# Minibinder variants against UniProt B1L550

The starting design is a helical minibinder of 103 residues that sits across strands and neighbouring loops of its target, the protein with UniProt accession B1L550.

Target sequence: MRLPEELLERARDIHSEAPSHRIKLDRVGSFGLKVPVEFKGFLLLAEADVWVSLPEGRRGVDLSRQVEAIYELSNPPKDPFSLCREAAISLLEKLNYADSSGVSIRFDAPLQDGESLKYYGVEISSIASDEIINKIRVEILGMTACPCTAELIRAYKSSEIAATHTQRSLGILEVSTKAEHPDPDKLASIIERAMSSPLRTYTKRPDEGGLVIRSLSNARLAEDVVREMIHLFLEEFGHLPEDTHILAAVRSMESVHMHDIYAERSFSLDEIRKEISSH

Starting design: SREEYLEYQKLLLEAWKLWREAMKLLREGNPEEALRLLEKAFELAQRAFELAEDDIFTKVALKLMAQIRELQAEAYSKLGDKERAKELKEEARELEEELGKLY

The two are predicted to dock like this:
Amino acid sequence: MRLPEELLERARDIHSEAPSHRIKLDRVGSFGLKVPVEFKGFLLLAEADVWVSLPEGRRGVDLSRQVEAIYELSNPPKDPFSLCREAAISLLEKLNYADSSGVSIRFDAPLQDGESLKYYGVEISSIASDEIINKIRVEILGMTACPCTAELIRAYKSSEIAATHTQRSLGILEVSTKAEHPDPDKLASIIERAMSSPLRTYTKRPDEGGLVIRSLSNARLAEDVVREMIHLFLEEFGHLPEDTHILAAVRSMESVHMHDIYAERSFSLDEIRKEISSH
Amino acid sequence: SREEYLEYQKLLLEAWKLWREAMKLLREGNPEEALRLLEKAFELAQRAFELAEDDIFTKVALKLMAQIRELQAEAYSKLGDKERAKELKEEARELEEELGKLY
């Protein structure tokens, strides 16, 4: 049943009233919106969250205007980084009672893998106020090989080919910066290069053998995977502003254990450089 | 294949263009012309759906198909055909449900 539109003229504007409890809110928005994007030549269906701050003197947010803002900018599909930034700015302009806004966009990014595609997780956000803060989180699966088991097996057969258990590991890089979002493919490459070997969507037997040999040759503790991610990140992105914040982490789904192994380090660029230069 | 993906993308972009043109026609009070474009848009999106061999690409096609059905329902409502509008809204809901299963 559709109500008569004439009722809009008689109804109170609930959103513009003062609330009973004058408490500001940090994020009021619409989450889980399906929006199309174009990422590196691919049309993808992303999931978006949009929000604004709400001052203590305003009862509600015009939620329909929030949704309209991002849908207008996402049709036709465009680059998700531009969409994210432009939508955050548009929200502040359209909802002028807010002192900040935010947009998050999540999608699975295609990555060329021989003749096939593989996918890794990307979430970007832009938070706008008197400045813009850009965040990106990349998650990609790789392969790790246990160095402790490799050493034990080598010692048992002293001159024979080493063997060890291998497992899937999830690598994570998260970057928060005033600069533009780092290229997610470069972040994914850093994660994969830090691991023992990349995972492939399809391999033939000779290629499978090569992946196993590579992982055995690059057996690494989870802790050392994180350290390598940080090292490679600094080589590629050491030019970002000093207050750029990074989180590097790995979760390893150990094949011979009932539980996962986890390692993580967060830091600013200024902090990590001082730490490294003191040694 | 790369050739199949390029055809898929071409079909979806053309369907998207027709959908946008139809939306403009509806705002201008021309639901009959909008329906003509939407019929063609749905055909193209459906062909793209049939070419999609990956859930990632299937999601895009399903979303556009649902959007086309919603706009068709709006157009029929403006023409006073409530039964057709209701059928198309239900079809759009079913397409959104299928999209949700891919997550």
């Amino acid at each position: 049943m559709r109500l008569p539109e004439e009722l809009l003229e008689r109804a109170r504007d609930i959103h513009s009233e003062a609330p009973s409890h004058r408490i500001k809110l940090d994020r009021v928005g619409s989450f889980g919106l399906k929006v199309p994007v174009e990422f590196k030549g691919f049309l993808l269906l992303a999931e978006a969250d949009v929000w604004v701050s709400l001052p203590e003197g305003r009862r509600g947010v015009d939620l329909s205007r929030q949704v309209e803002a991002i849908y207008e900018l996402s049709n036709p599909p465009k680059d998700p980084f531009s969409l994210c930034r432009e939508a955050a700015i548009s929200l502040l302009e359209k909802l002028n009672y807010a002192d900040s806004s935010g947009v998050s966009i999540r999608f699975d990014a295609p990555l060329q893998d021989g003749e096939s595609l593989k996918y890794y997780g990307v979430e970007i956000s832009s938070i706008a106020s008197d400045e813009i803060i850009n965040k990106i989180r990349v998650e990609i699966l790789g392969m790790t090989a246990c160095p402790c088991t490799a050493e034990l097996i080598r010692a048992y057969k002293s001159s024979e080919i080493a063997a060890t258990h291998t497992q899937r590991s999830l690598g994570i890089l998260e970057v928060s910066t005033k600069a533009e979002h780092p290229d997610p493919d470069k972040l994914a490459s850093i994660i994969e290069r830090a691991m023992s070997s990349p995972l492939r969507t399809y391999t033939k037997r000779p290629d499978e053998g090569g992946l196993v040999i590579r992982s055995l040759s690059n057996a690494r503790l989870a802790e050392d995977v994180v350290r390598e991610m940080i090292h490679l990140f600094l080589e590629e992105f050491g030019h970002l502003p000093e207050d750029t914040h990074i989180l590097a982490a790995v979760r390893s789904m150990e094949s011979v254990h009932m539980h996962d192994i986890y390692a993580e380090r967060s830091f600013s660029l200024d902090e990590i450089r001082k730490e490294i230069s003191s040694h | 294949s790369r050739e199949e993906y390029l055809e898929y993308q071409k079909l979806l972009l053309e369907a998207w263009k027709l959908w946008r043109e139809a939306m403009k026609l509806l705002r201008e009070g021309n639901p009959e012309e909008a329906l003509r474009l939407l019929e063609k848009a749905f055909e193209l999106a459906q062909r793209a759906f049939e070419l999609a061999e990956d859930d990632i690409f299937t999601k895009v096609a399903l979303k556009l198909m649902a959007q086309i059905r919603e706009l068709q329902a709006e157009a029929y409502s403006k023409l006073g055909d409530k039964e057709r509008a209701k059928e198309l809204k239900e079809e759009a809901r079913e397409l959104e449900e299928e999209l949700g299963k891919l997550y």

All structures and binding effects described here are computed, and none has been measured.

On binder helix 1, Tyr5, Gln9, Leu12 and Leu13 lie along target Gly41 to Leu43, while Trp16, Trp19 and Arg20 face the target loop from Asn75 to Pro77. Helix 3 lays Ile56, Phe57, Lys59, Val60 and Lys63 across the strands. Binder Leu99 and Tyr103 meet target Leu45 and Lys34, respectively. Each trial is compared with the baseline, the best design up to that point.

Trial 1. Trp16Val greatly reduces predicted binding. The tryptophan rests against target Pro36 and Pro77 and hydrogen-bonds to Asn75. Valine is probably too short to span this patch, but the variant cannot be placed reliably on the target, so its contacts are unknown.

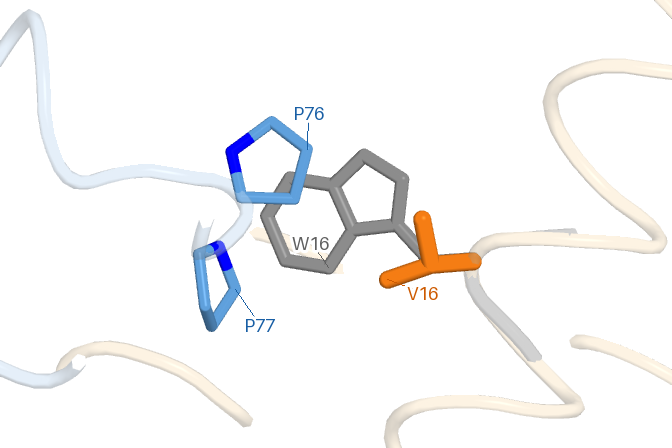
Trp16Val near target Pro76 and Pro77, with the old binder overlaid on the new pose, the old side chain gray, the new one orange and target residues blue. Here and below, any dashes link polar atoms that lie close in one sampled model; the text follows the consensus of the predictions, so the two can differ.

Trial 2. Lys63Trp improves predicted binding and enters the baseline. Tryptophan keeps the lysine's contacts with target Lys34 and Leu45 and adds Pro36. Its broad ring probably buries more nonpolar surface, and removing a positive charge beside target Lys34 may also help.

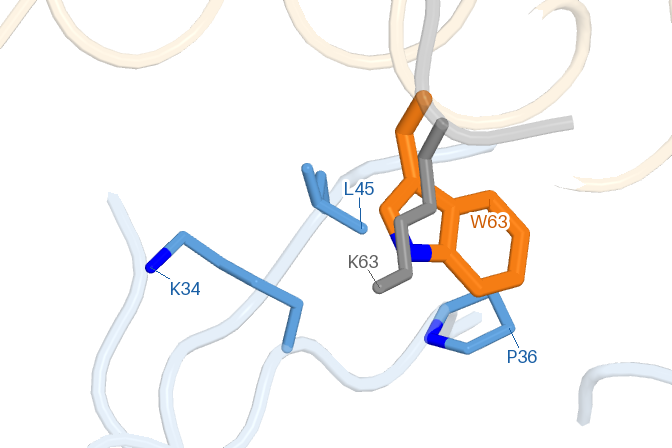
Lys63Trp with target Lys34, Pro36 and Leu45.

Trial 3. Gln9His leaves predicted binding essentially unchanged and is not kept. Glutamine hydrogen-bonds to the backbone of target Gly41, whereas histidine bonds to target Glu38. Exchanging one hydrogen bond for another appears to be an even trade.

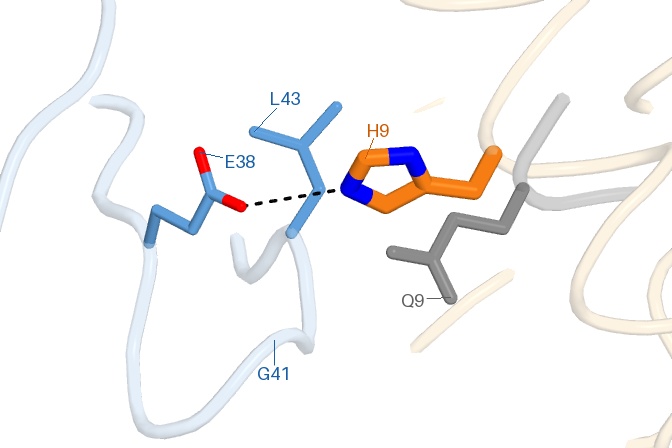
Gln9His with target Glu38, Gly41 and Leu43.

Trial 4. Tyr5Ile has a roughly neutral predicted effect, so tyrosine stays. Packing shifts from target Phe42 to Ser116 and Leu117. Binder Arg2 gains a backbone hydrogen bond with target Glu115, while binder Gln9 loses its bond to target Gly41, and these changes may cancel.

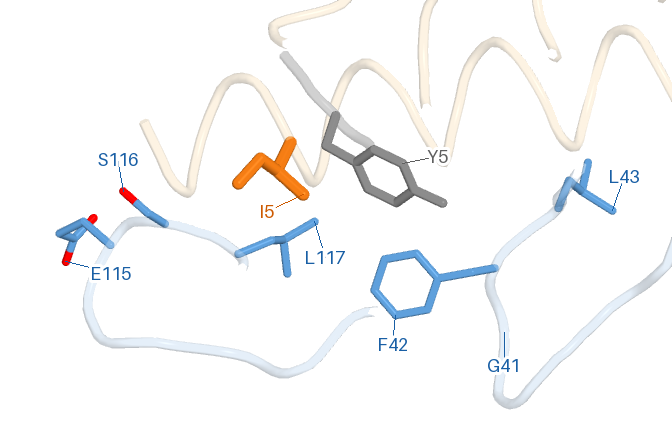
Tyr5Ile among target Phe42, Glu115, Ser116 and Leu117.

Trial 5. Gln9Arg is predicted to stabilize the complex greatly and is carried forward. Arginine retains the hydrogen bond to the backbone of target Gly41, forms a salt bridge with Glu38 and lies against Leu43. Its length and positively charged tip seem to let it engage both polar partners, where glutamine and histidine each reach only one.

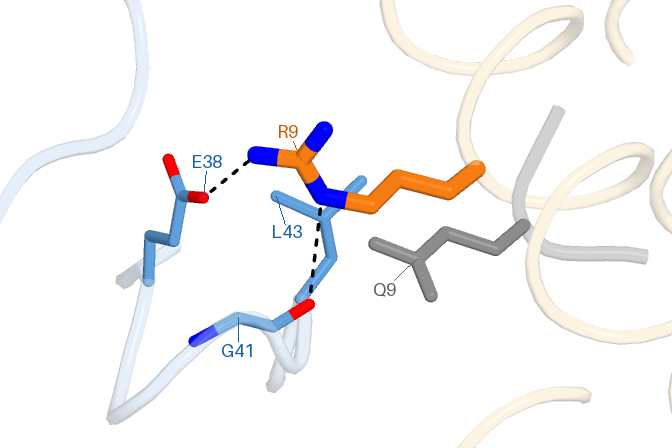
Gln9Arg with target Glu38, Gly41 and Leu43.

Trial 6. With Lys59Gln, predicted binding is about the same, and the baseline stands. Both side chains touch target Leu45, presumably through their hydrocarbon stems. The lysine's charge therefore seems to contribute little.

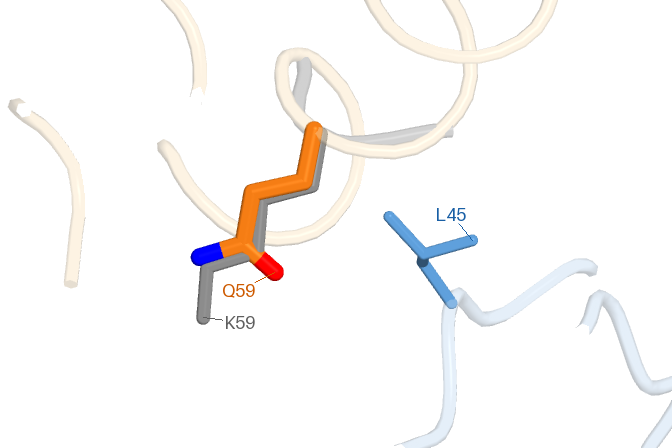
Lys59Gln beside target Leu45.

Trial 7. Leu99Gln, on helix 4, has a negative predicted effect and is dropped. Leucine touches target Lys34 and Leu45, but glutamine keeps only Leu45, and binder Arg9, Lys59 and Trp63 also lose some packing. A polar amide is probably a poorer neighbour for this nonpolar surface.

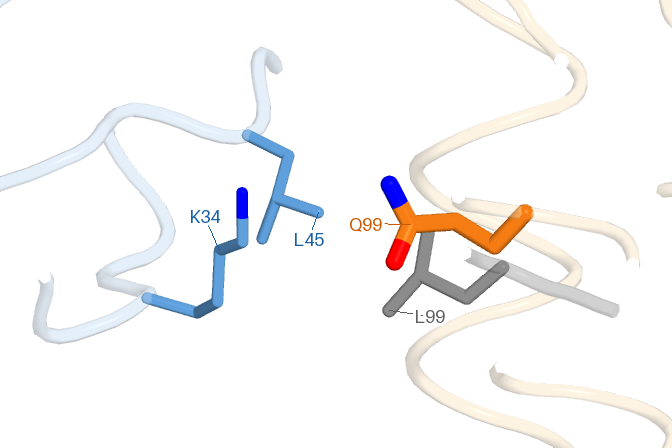
Leu99Gln beside target Lys34 and Leu45.

Trial 8. Lys59Arg slightly improves predicted binding and joins the baseline. Arginine stays against target Leu45 and adds a salt bridge with Asp108, which neither lysine nor glutamine makes. That bridge plausibly explains the small gain. Elsewhere, binder Ile56 picks up target Pro110 and binder Tyr103 leaves target Lys34.

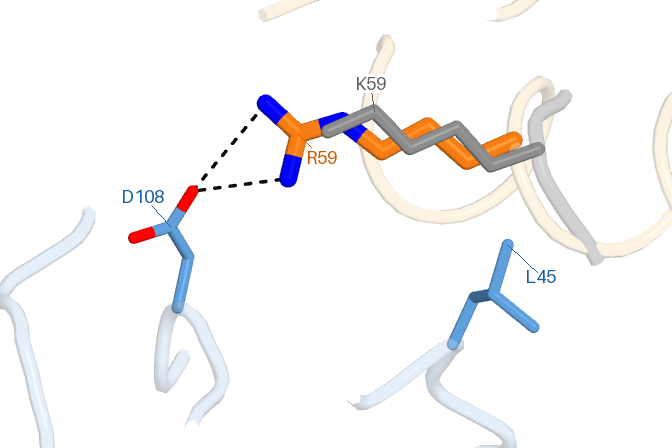
Lys59Arg with target Leu45 and Asp108.

Trial 9. Asp55Trp and Phe57Trp together are predicted to destabilize the complex severely, and neither is kept. Asp55 only grazes target Tyr119, whereas Trp55 lies against both Tyr119 and Asp108. Position 57, however, gives up target Phe42 and Leu117 for a marginal contact with Tyr119, and binder Trp16 loses its hydrogen bond to target Asn75. Losing the phenylalanine's fit is a plausible cause, but the two mutations are not tested separately.

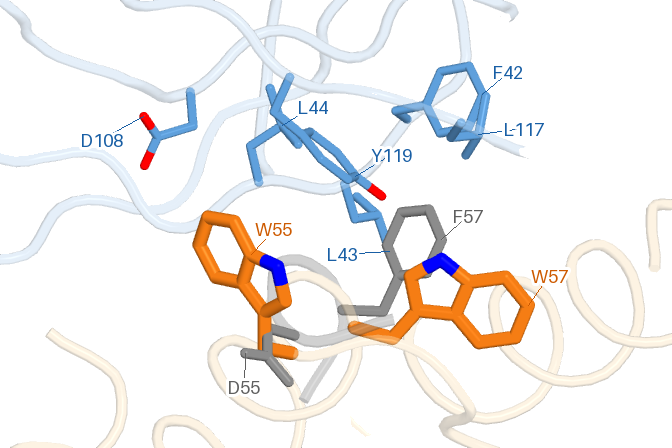
Asp55Trp and Phe57Trp with target Phe42, Asp108, Leu117 and Tyr119.

Trial 10. Asp55Met with Val60Phe reduces predicted binding, and the pair is set aside. Methionine makes fuller contact with target Tyr119. Valine covers target Leu44 and Leu45, while phenylalanine covers Pro36, Leu43 and Leu44. Binder Arg9 also loses its hydrogen bond to target Gly41. The ring may crowd the interface, although either mutation could be responsible.

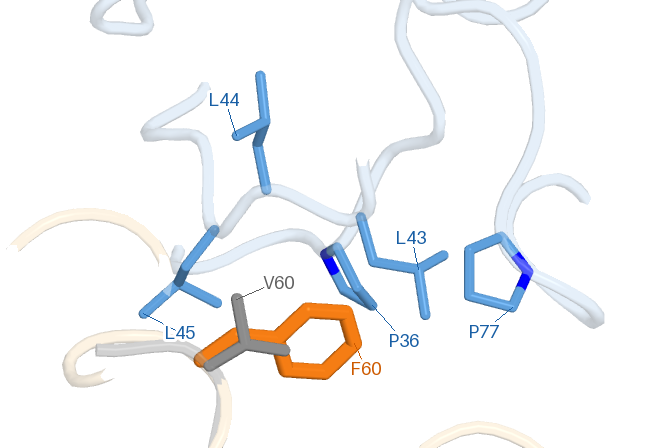
Val60Phe with target Pro36, Leu43, Leu44 and Leu45.

Trial 11. Trp16Gln and Val60Ile leave predicted binding about level and are not adopted. Glutamine keeps target Pro77 but loses Pro36 and the hydrogen bond to Asn75. Isoleucine adds target Pro36 and Leu43 to the valine's contacts, and binder Trp19 and Arg20 gain contacts with target Asn75. These gains may offset the loss of the ring.

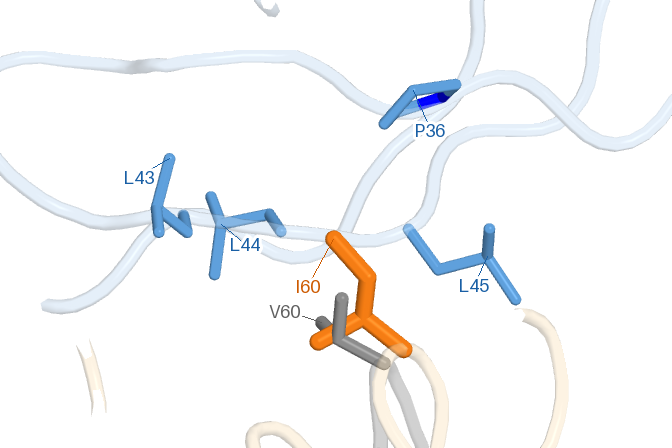
Val60Ile with target Pro36, Leu43, Leu44 and Leu45.

Trial 12. Trp16Phe, Trp19Leu and Val60Leu have a positive predicted effect, and all three enter the baseline. Phenylalanine preserves contact with target Pro36 and Pro77, rests against Asn75 and makes a backbone hydrogen bond with it. Trp19 has no consistent partner in the preceding baseline, and Leu19 merely brushes target Asn75. Leu60 adds target Leu43 while holding Leu44 and Leu45. Fuller coverage of this leucine stretch may help, but no single mutation can be credited.

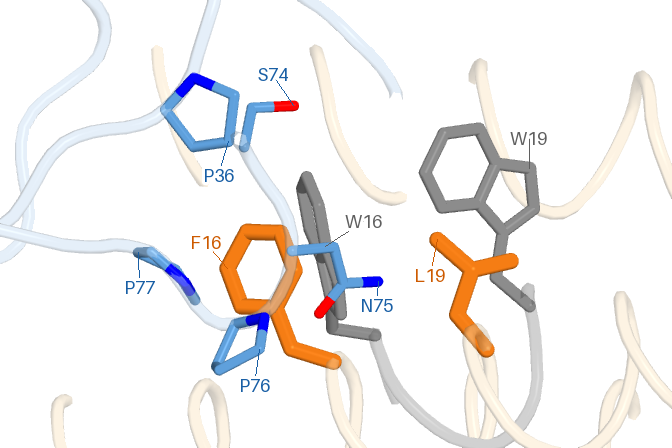
Trp16Phe and Trp19Leu with target Pro36, Asn75, Pro76 and Pro77.

Trial 13. With Phe16His and Leu60Trp, predicted binding is sharply reduced, so the baseline stands. Histidine touches only target Asn75, leaving Pro36 and Pro77. Trp60 takes over those prolines but loses target Leu44, and binder Arg9 and Arg20 lose their hydrogen bonds to target Gly41 and Asn75, respectively. The bulky tryptophan may displace helix 1, and histidine may suit the prolines poorly; their effects cannot be separated.

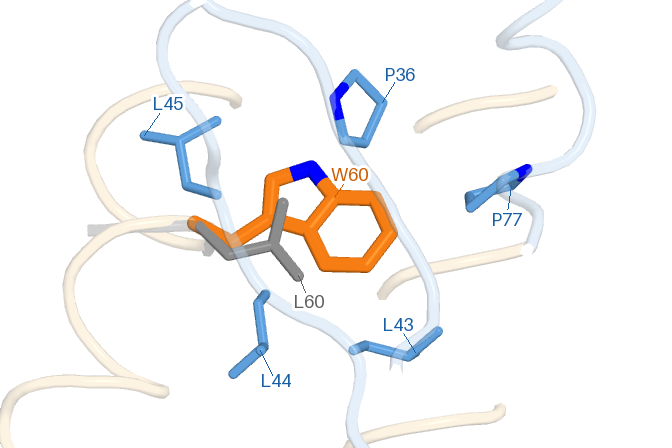
Leu60Trp with target Pro36, Leu43, Leu44, Leu45 and Pro77.

Trial 14. Trp63Ile slightly reduces predicted binding and is not kept. Isoleucine holds target Lys34 and Leu45 but, like the original lysine, misses Pro36, which suggests that the ring's reach matters. Binder Asp54 also loses its hydrogen bond and packing with target Tyr119.

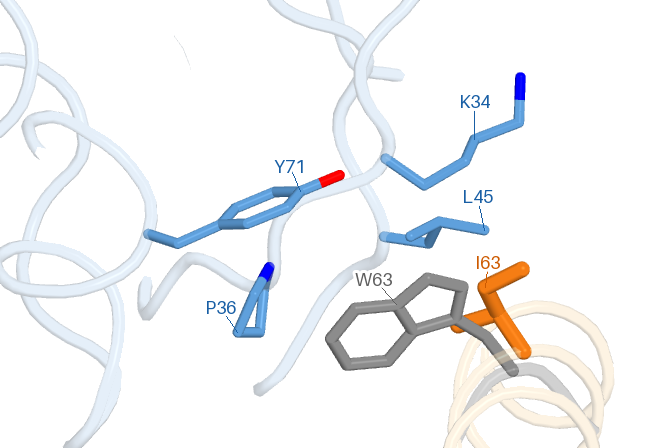
Trp63Ile with target Lys34, Pro36, Leu45 and Tyr71.

The best design overall comes from trial 12 and carries Gln9Arg, Trp16Phe, Trp19Leu, Lys59Arg, Val60Leu and Lys63Trp. Its predicted binding is greatly improved over the start, and its interface is modelled with confidence.

Final design: SREEYLEYRKLLLEAFKLLREAMKLLREGNPEEALRLLEKAFELAQRAFELAEDDIFTRLALWLMAQIRELQAEAYSKLGDKERAKELKEEARELEEELGKLY

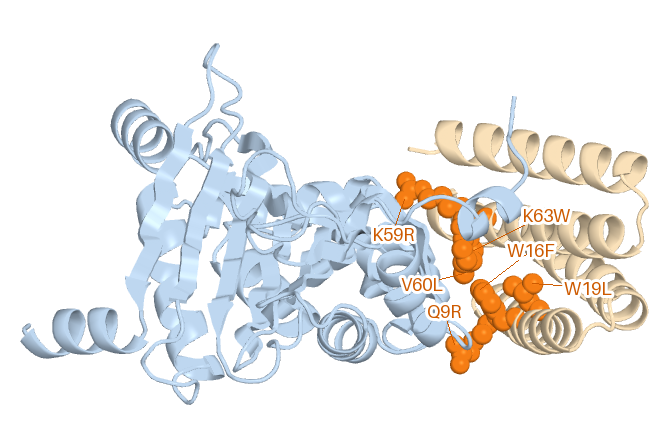
The final complex, with the target pale blue, the binder pale orange and side chains that differ from the start as orange spheres.

## What this target wants from a binder

The predictions favor nonpolar cover over target Leu43 to Leu45 and Pro36, flanked by salt bridges. Arginine suits binder position 9, where it reaches target Glu38 and the Gly41 backbone, and gives a smaller predicted gain at 59, opposite target Asp108. Between them, the favored binder residues are tryptophan at 63, leucine at 99 and, on the evidence of combined mutations, leucine at 60 and phenylalanine at 16 and 57. Binder position 5 accepts either tyrosine or isoleucine.

The predictions argue against valine alone at binder position 16, glutamine at 99 and paired tryptophans at 55 and 57. Aromatic residues at 60 also warrant caution, since both variants carrying one have reduced predicted binding, although each includes a second mutation.